Biochemist: What is the target here, and what does the binder start from?

Target sequence: MAPRPGAALRGDTTGIRSAAAVDISSTDATLTNITRGLYVGVSGNVVVQFSDDADSATVTLKNLVAGVWHPIQVQKIIKSGTTATDIVAGY

Starting binder sequence: SRKRLARMAKRMYNDEAVKKHLAYLGGVVAEHKKNPKEKLSRSQLRYYRDLAELLELAAKDPKIKAKAREHREYVEALLAAQ

Folding the sequences together gives this model.
Amino acid sequence: MAPRPGAALRGDTTGIRSAAAVDISSTDATLTNITRGLYVGVSGNVVVQFSDDADSATVTLKNLVAGVWHPIQVQKIIKSGTTATDIVAGY
Amino acid sequence: SRKRLARMAKRMYNDEAVKKHLAYLGGVVAEHKKNPKEKLSRSQLRYYRDLAELLELAAKDPKIKAKAREHREYVEALLAAQ
């Protein structure tokens, strides 16, 4: 289904229809779709590549709050530097 | 429309979630103010702006709404400066 026009629901987690655990135990995670949100079970840093960034630059999102959804649209989560755990991707 | 976004924000974030996210965003803003030359990517800034807007709309307490607006305005100014 094509995304809606505008800000892609601006991190609307009510539009999340599926979720999958993110496994970065061995390698970076390249996700099959751009997320609508990320959830972490244990607070920490999450290193991501945003889907709209112009290059392969990574961004460290420091100290993501645990137990809540964050309106983050990414397709790759980088193992090195990520200290948060129980990461769940929402679509 | 703004009314539809506000309804979604209130469904996504209960009062506890609003407080947790606002504290997180407040820490991000405070840290950036300590090093204002730090460049945050447009995508990262859009995430912070979107979060602040949702918190502003979801919050019931006027003081919490005002703080969320303050953070949104700070991030919007950074976006405009790029």
């Amino acid at each position: 289904m094509a995304p809606r026009p505008g800000a892609a629901l601006r991190g609307d987690t009510t539009g999340i229809r599926s979720a999958a655990a993110v496994d970065i135990s061995s390698t970076d995670a390249t996700l099959t779709n751009i997320t609508r949100g990320l959830y972490v079970g244990v607070s920490g840093n999450v290193v991501v590549q945003f889907s709209d960034d112009a290059d392969s630059a990574t961004v460290t999102l420091k100290n993501l709050v645990a137990g809540v959804w964050h309106p983050i649209q990414v397709q790759k989560i980088i193992k090195s530097g990520t200290t948060a755990t129980d990461i769940v991707a929402g679509y | 429309s703004r009314k539809r976004l506000a309804r979604m924000a209130k469904r996504m974030y209960n009062d506890e979630a609003v407080k947790k996210h606002l504290a997180y965003l407040g820490g991000v803003v405070a840290e950036h103010k300590k090093n204002p030359k730090e460049k945050l990517s447009r995508s990262q800034l859009r995430y912070y702006r979107d979060l602040a807007e949702l918190l502003e709309l979801a919050a019931k307490d006027p003081k919490i709404k005002a703080k969320a607006r303050e953070h949104r305005e700070y991030v919007e100014a950074l976006l405009a400066a790029q």

Structural biologist: The target is a spike base protein of the RCAP_Rcc01079 family from Bradyrhizobium, and the chain shown may be only one of its domains. The binder is an 82-residue helical minibinder. Its site on the target is largely greasy: Phe50, Val59 and Leu61 on strands, then a loop running from Lys62 to Ile72 that includes Val65, Val68, Trp69, His70 and Pro71. Polar spots sit beside these, notably Asp52, Asp53 and the loop around Thr14. Every structure here is a model, and every verdict on binding is a forecast from scoring that model, not a laboratory measurement.

Biochemist: Each candidate changes the current template, then. Take Lys20 on helix 2 of the binder: what does K20H do?

Structural biologist: It comes out behind in the prediction, so the template stays as it is. Lys20 lies against the target's Val65, whereas His20 has no reliably modelled position. One inference is that histidine, shorter and mostly uncharged, can't replace lysine's long, charged chain.

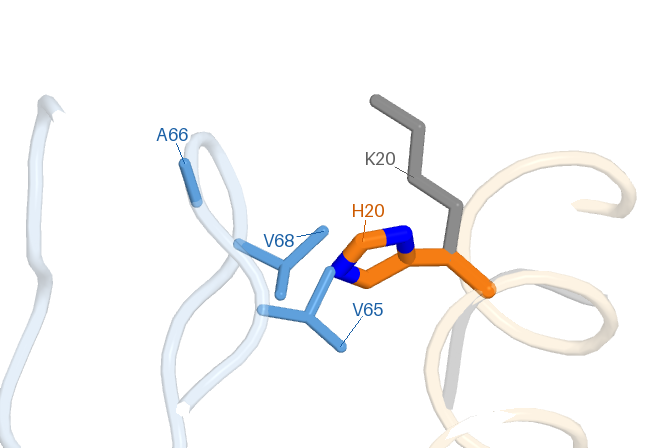
Close-up of K20H laid onto the earlier design's pose, with the old side chain gray, the new one orange and the target's Val65, Ala66 and Val68 blue. The close-ups each come from a single predicted structure, whose polar contacts are dashed; only those that persist from model to model count as bonds in the text.

Biochemist: Ser41 sits in the loop leading into helix 3. What about S41N?

Structural biologist: This substitution is computed to be favorable, and Asn41 joins the template. Ser41 makes only slight contact with the target's Asp53 and Val59. Asn41 hydrogen-bonds to Asp53 and rests against Val59. The likely reason is size: asparagine is still polar and uncharged, but longer than serine.

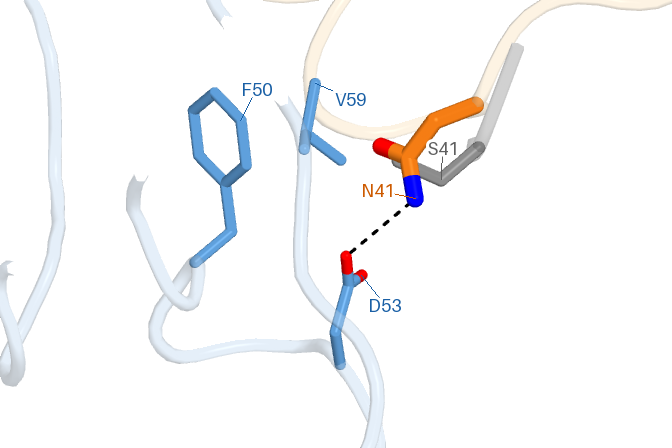
Close-up of S41N with the target's Phe50, Asp53 and Val59.

Biochemist: Next is Tyr47, in the middle of helix 3. How does Y47H fare?

Structural biologist: It is expected to hurt badly, and the template keeps its tyrosine. Tyr47 lies against Phe50, His70, Pro71 and Ile72 of the target and hydrogen-bonds to His70. The model can't place His47 with confidence. Histidine is aromatic and polar too, but smaller, so it probably can't cover the same greasy surface.

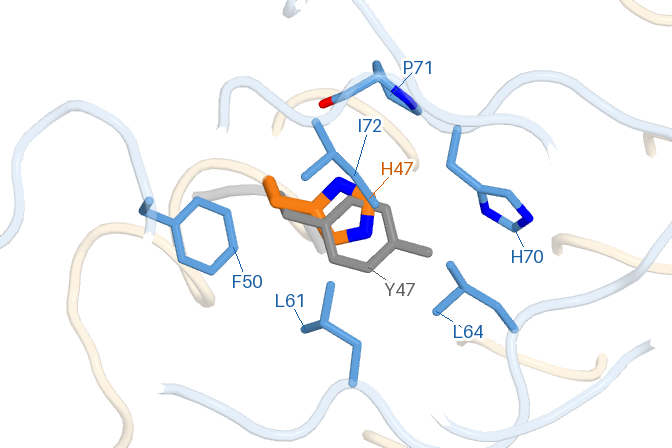
Close-up of Y47H with the target's Phe50, Leu61, Leu64, His70, Pro71 and Ile72.

Biochemist: And Y47E, at the same position?

Structural biologist: Far behind in the prediction, so Tyr47 remains. All the contacts just described are at stake, and Glu47 has no dependable position to set against them. A negative charge in place of a large aromatic ring is presumably a poor match for Phe50, Pro71 and Ile72 on the target.

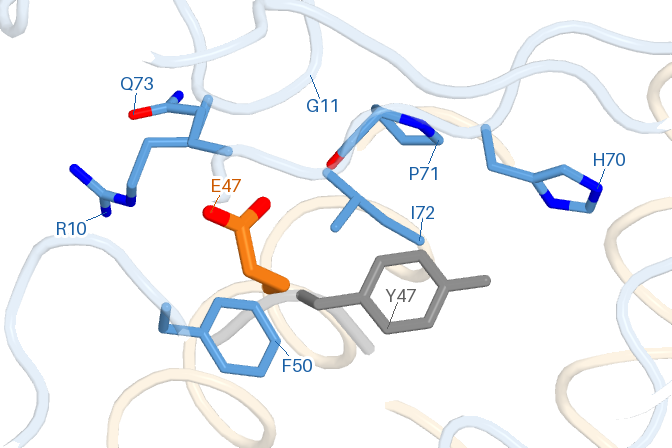
Close-up of Y47E with the target's Arg10, Gly11, Phe50, His70, Pro71, Ile72 and Gln73.

Biochemist: Ala17 is on helix 2, near the target's Val68. What happens with A17W?

Structural biologist: A17W is computed to be unfavorable, and alanine stays in the template. The new ring does gain something: Trp17 sits against Val68, which Ala17 only grazes. Binder Tyr13 also picks up contacts with the target's Thr13 and Thr14. But the whole pose shifts, perhaps because so large a side chain needs room, and the added contacts don't make up for it in the prediction.

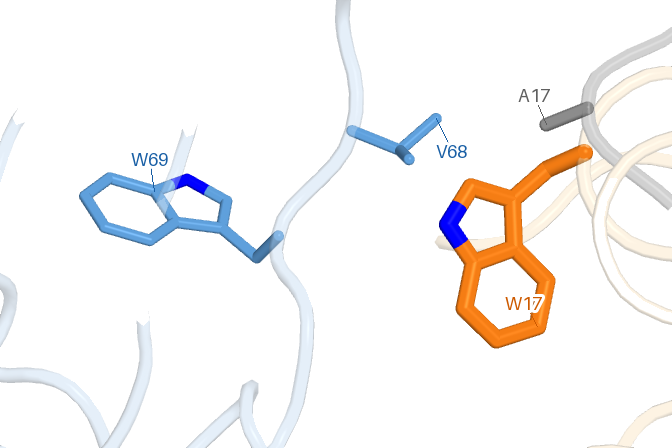
Close-up of A17W with the target's Val68 and Trp69.

Biochemist: Back at Tyr47, what if the side chain is small and greasy, as in Y47V?

Structural biologist: A large loss is predicted, and the template is unchanged. Valine suits a greasy surface in principle, yet Val47 isn't confidently placed. It is much smaller than tyrosine and has no side-chain group to hydrogen-bond with the target's His70, which may be why it falls short.

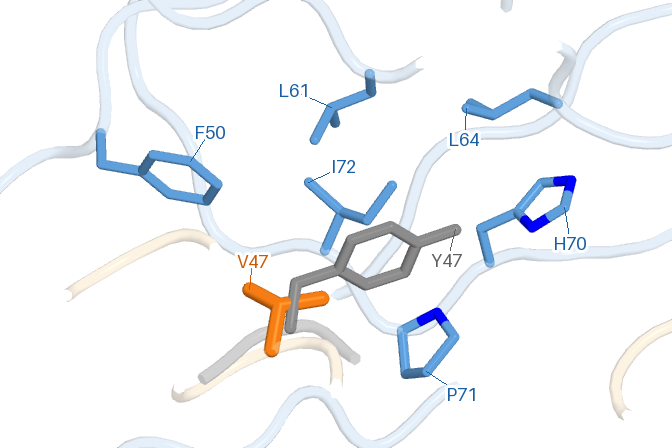
Close-up of Y47V with the target's Phe50, Leu61, Leu64, His70, Pro71 and Ile72.

Biochemist: Glu53, further along helix 3, could be trimmed. What does E53A do?

Structural biologist: It comes out level in the prediction, and the template keeps Glu53. Glutamate forms a salt bridge with the target's Arg10, and Ala53 has no lasting contact with the target at all. The inference is that this charge pair adds little to the predicted binding.

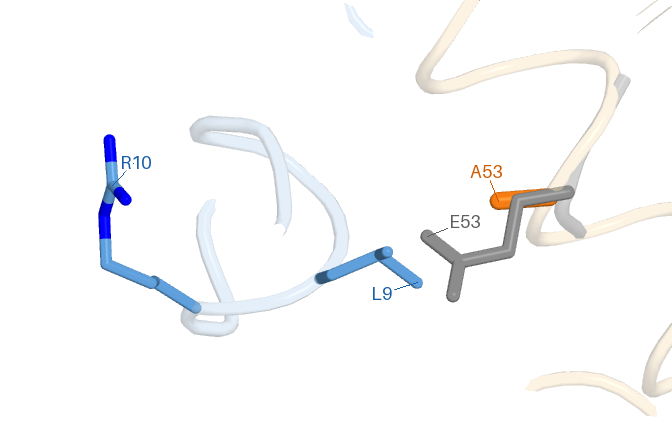
Close-up of E53A with the target's Leu9 and Arg10.

Biochemist: Ala68 is on helix 4, and it has no steady contact with the target. Does A68L matter?

Structural biologist: It is expected to help a great deal, and Leu68 enters the template. The contacts don't explain why. Leu68 doesn't touch the target steadily either. Elsewhere, binder Tyr24 gains contact with the target's His70 but loses a hydrogen bond to the backbone of Lys62. A larger greasy side chain might steady the binder itself, but that is a guess.

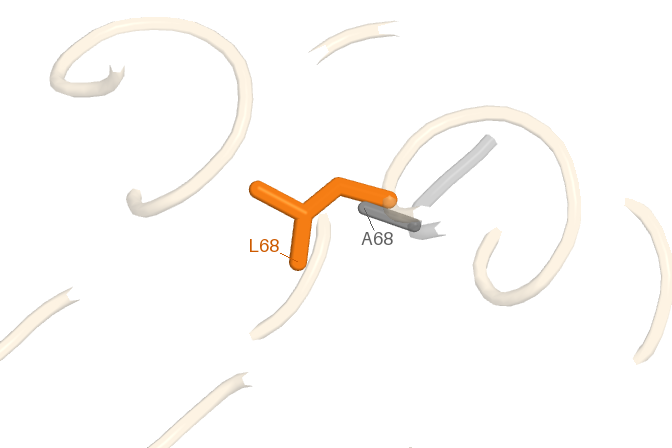
Close-up of A68L, where no target residue is close enough to be drawn.

Biochemist: Ser43 sits at the start of helix 3. Does S43N change anything?

Structural biologist: Hardly: the prediction puts it about even with the template, which keeps serine. Ser43 touches the target's Phe50 and hydrogen-bonds to Asp53. Asn43 does both and adds a hydrogen bond to Asp52, while binder Tyr24 regains its bond to the backbone of Lys62. Serine may already supply most of what this polar spot offers.

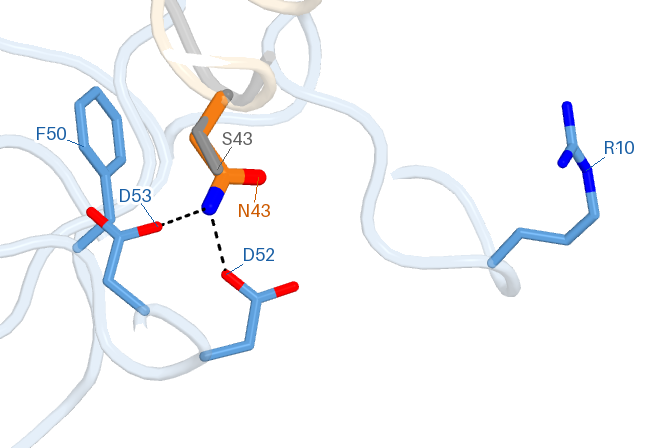
Close-up of S43N with the target's Arg10, Phe50, Asp52 and Asp53.

Biochemist: Methionine is long, flexible and greasy. How does Y47M compare?

Structural biologist: Y47M is computed to be strongly unfavorable, so tyrosine stays. This time the new side chain is placed: Met47 lies against the target's Leu61, Pro71 and Ile72. What goes missing is the contact with His70, including the hydrogen bond. Greasy contact alone therefore seems insufficient here, which fits the result for valine.

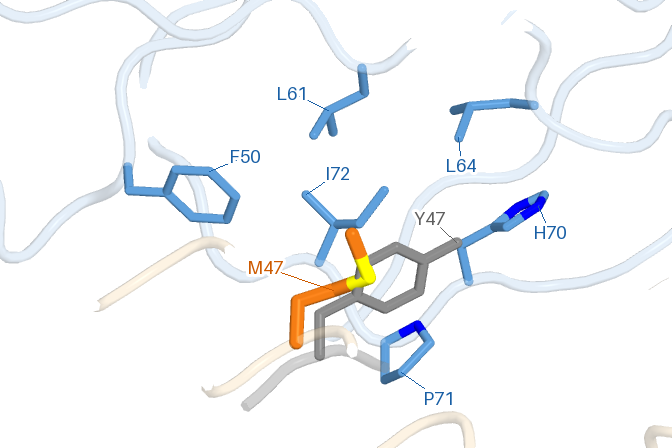
Close-up of Y47M with the target's Phe50, Leu61, Leu64, His70, Pro71 and Ile72.

Biochemist: Asp50 is one turn further along helix 3. What does removing its charge do, in D50N?

Structural biologist: No real change is predicted, and Asp50 is retained. The aspartate only brushes the target's Pro71 and Gln73, and Asn50 holds no steady contact. With so little contact to begin with, the charge probably counts for little.

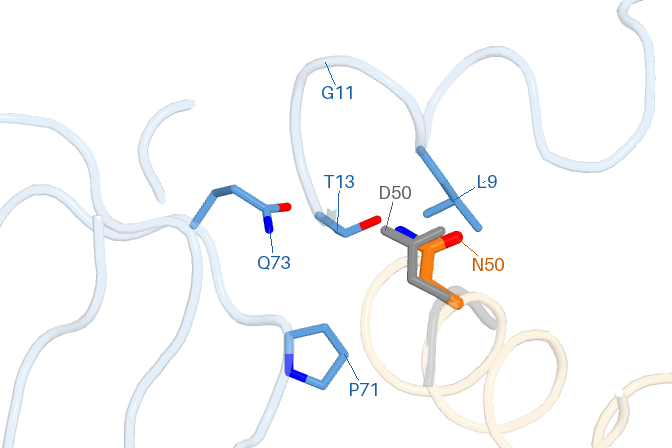
Close-up of D50N with the target's Leu9, Gly11, Thr13, Pro71 and Gln73.

Biochemist: Lys20 faces greasy residues on the target. Does K20L suit them?

Structural biologist: It comes out far behind in the prediction, and lysine stays. In the current template Lys20 lies against the target's Val68; Leu20 touches Val65 instead. Around it, binder His21 loses its hydrogen bond to the backbone of Trp69, and Tyr24 loses contact with Leu64 and His70, though it gains a bond to the backbone of Lys62. Both replacements tried here give up lysine's long, charged chain, but no charged partner on the target appears, so the cause stays open.

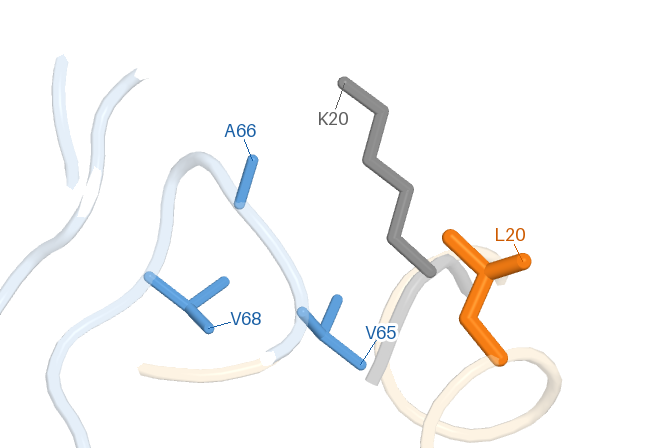
Close-up of K20L with the target's Val65, Ala66 and Val68.

Biochemist: His21 is the neighbor on helix 2. What if its side chain goes entirely, with H21G?

Structural biologist: H21G comes out ahead in the prediction, and Gly21 is carried forward. On paper it gives up a lot: His21 touches the target's Val68 and His70 and hydrogen-bonds to the backbone of Trp69, while Gly21 barely reaches Val68. In return, binder Tyr13 meets Val68, Tyr47 meets Leu64 and Asp50 meets Pro71. Losing a bulky ring may give those neighbors room, though the contacts can't prove it.

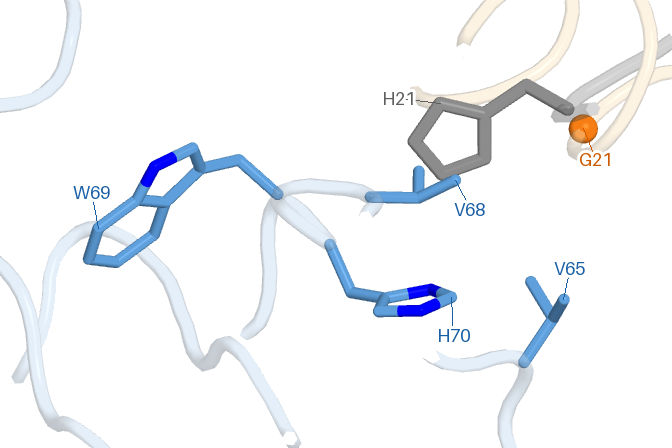
Close-up of H21G with the target's Val65, Val68, Trp69 and His70.

Biochemist: At Ala17, how does a mid-sized greasy residue do, as in A17L?

Structural biologist: It is neither favorable nor unfavorable in the prediction, so alanine stays. Leu17 grazes the target's Gly67 and Val68 just as Ala17 does. Binder Met12 loses Thr14, and Tyr13 loses Val68 and Trp69. The extra bulk seems to buy no better contact, but leucine is smaller than tryptophan and costs less here.

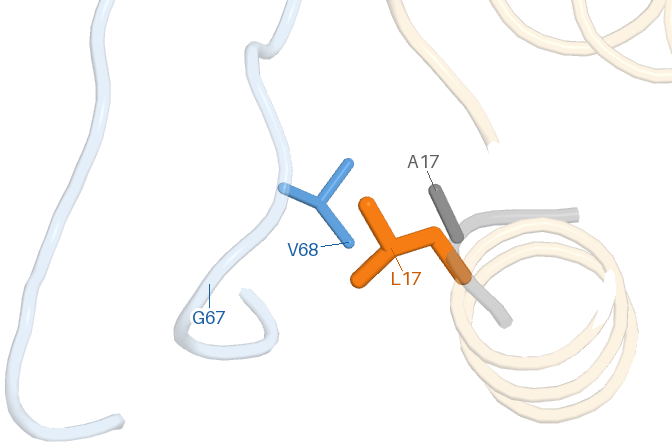
Close-up of A17L with the target's Gly67 and Val68.

Biochemist: Met12 is near the end of helix 1. What does M12L do?

Structural biologist: The two come out about equal in the prediction, and methionine is kept. Met12 rests on the target's Thr14, while Leu12 rests on Trp69. Both side chains are greasy and similar in size, so one contact plausibly stands in for the other.

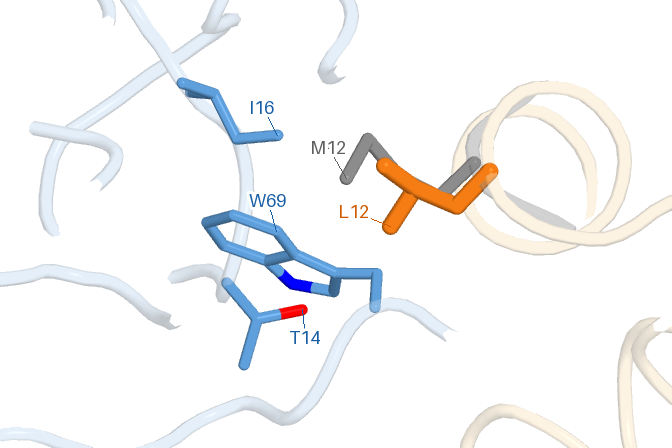
Close-up of M12L with the target's Thr14, Ile16 and Trp69.

Biochemist: Leu51 on helix 3 could take a branched side chain. How does L51I do?

Structural biologist: It matches the template in the prediction, and leucine stays. Leu51 touches the target's Pro71; Ile51 touches both Pro71 and His70. Meanwhile binder Tyr47 loses Leu61 and Asp50 loses Pro71. Isoleucine is as greasy as leucine and the same size, which fits an even result.

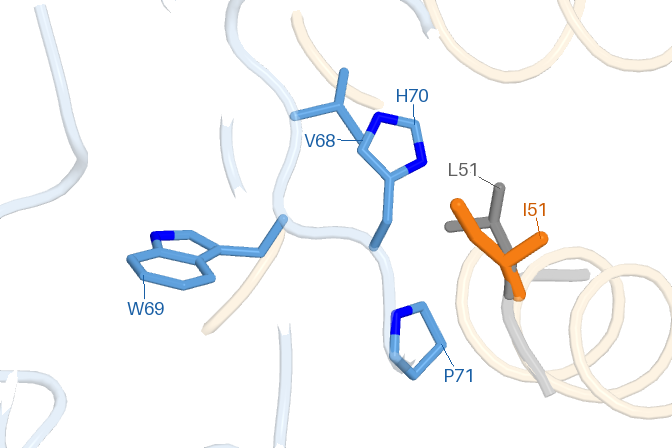
Close-up of L51I with the target's Val68, Trp69, His70 and Pro71.

Biochemist: And M8I, on helix 1?

Structural biologist: Again no meaningful difference is predicted, so Met8 stays. Met8 lies against the target's Thr14 and Gly15, and Ile8 keeps only Thr14. The shorter side chain may reach less far, but the loss appears to cost little.

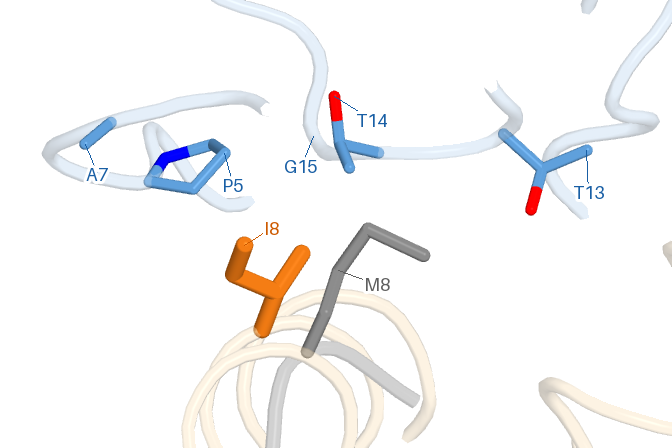
Close-up of M8I with the target's Pro5, Ala7, Thr13, Thr14 and Gly15.

Biochemist: So which design stands as the best?

Structural biologist: The template carrying S41N, A68L and H21G, which is predicted to be far better than the start.

Best design sequence: SRKRLARMAKRMYNDEAVKKGLAYLGGVVAEHKKNPKEKLNRSQLRYYRDLAELLELAAKDPKIKAKLREHREYVEALLAAQ

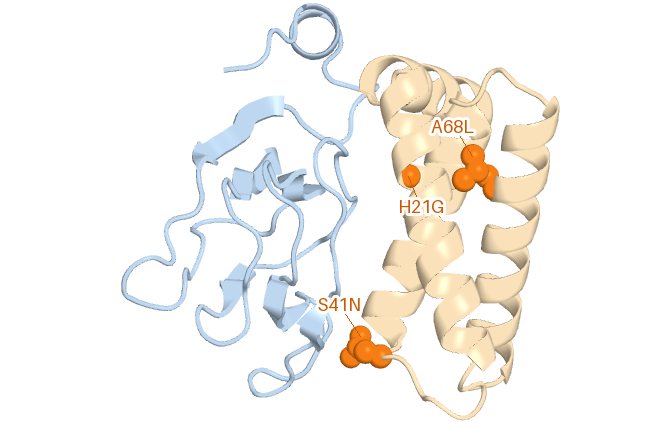
The whole final complex, with the target pale blue, the binder pale orange and the side chains that differ from the start as orange spheres.

Biochemist: What does this target want from a binder, then?

Structural biologist: The predictions favor a tyrosine at 47 above all. Histidine, glutamate, valine and methionine all fall far behind, so a large ring with a hydroxyl looks best against the target's Leu61, His70, Pro71 and Ile72. Phenylalanine isn't tried, so ring and hydroxyl can't be separated. Near Asp53, the predictions favor short, uncharged polar side chains: asparagine at 41, and serine or asparagine at 43.

Positions 8, 12 and 51 need something greasy, but the exact shape seems flexible. Lysine is favored at 20, for reasons the contacts leave unclear. Position 17 is best kept modest in size, avoiding tryptophan, and glycine is preferred to histidine at 21. Charge at 50 and 53 looks optional. Leucine at 68 is a reminder that a residue away from the interface can matter to the prediction, and that counting contacts alone can mislead.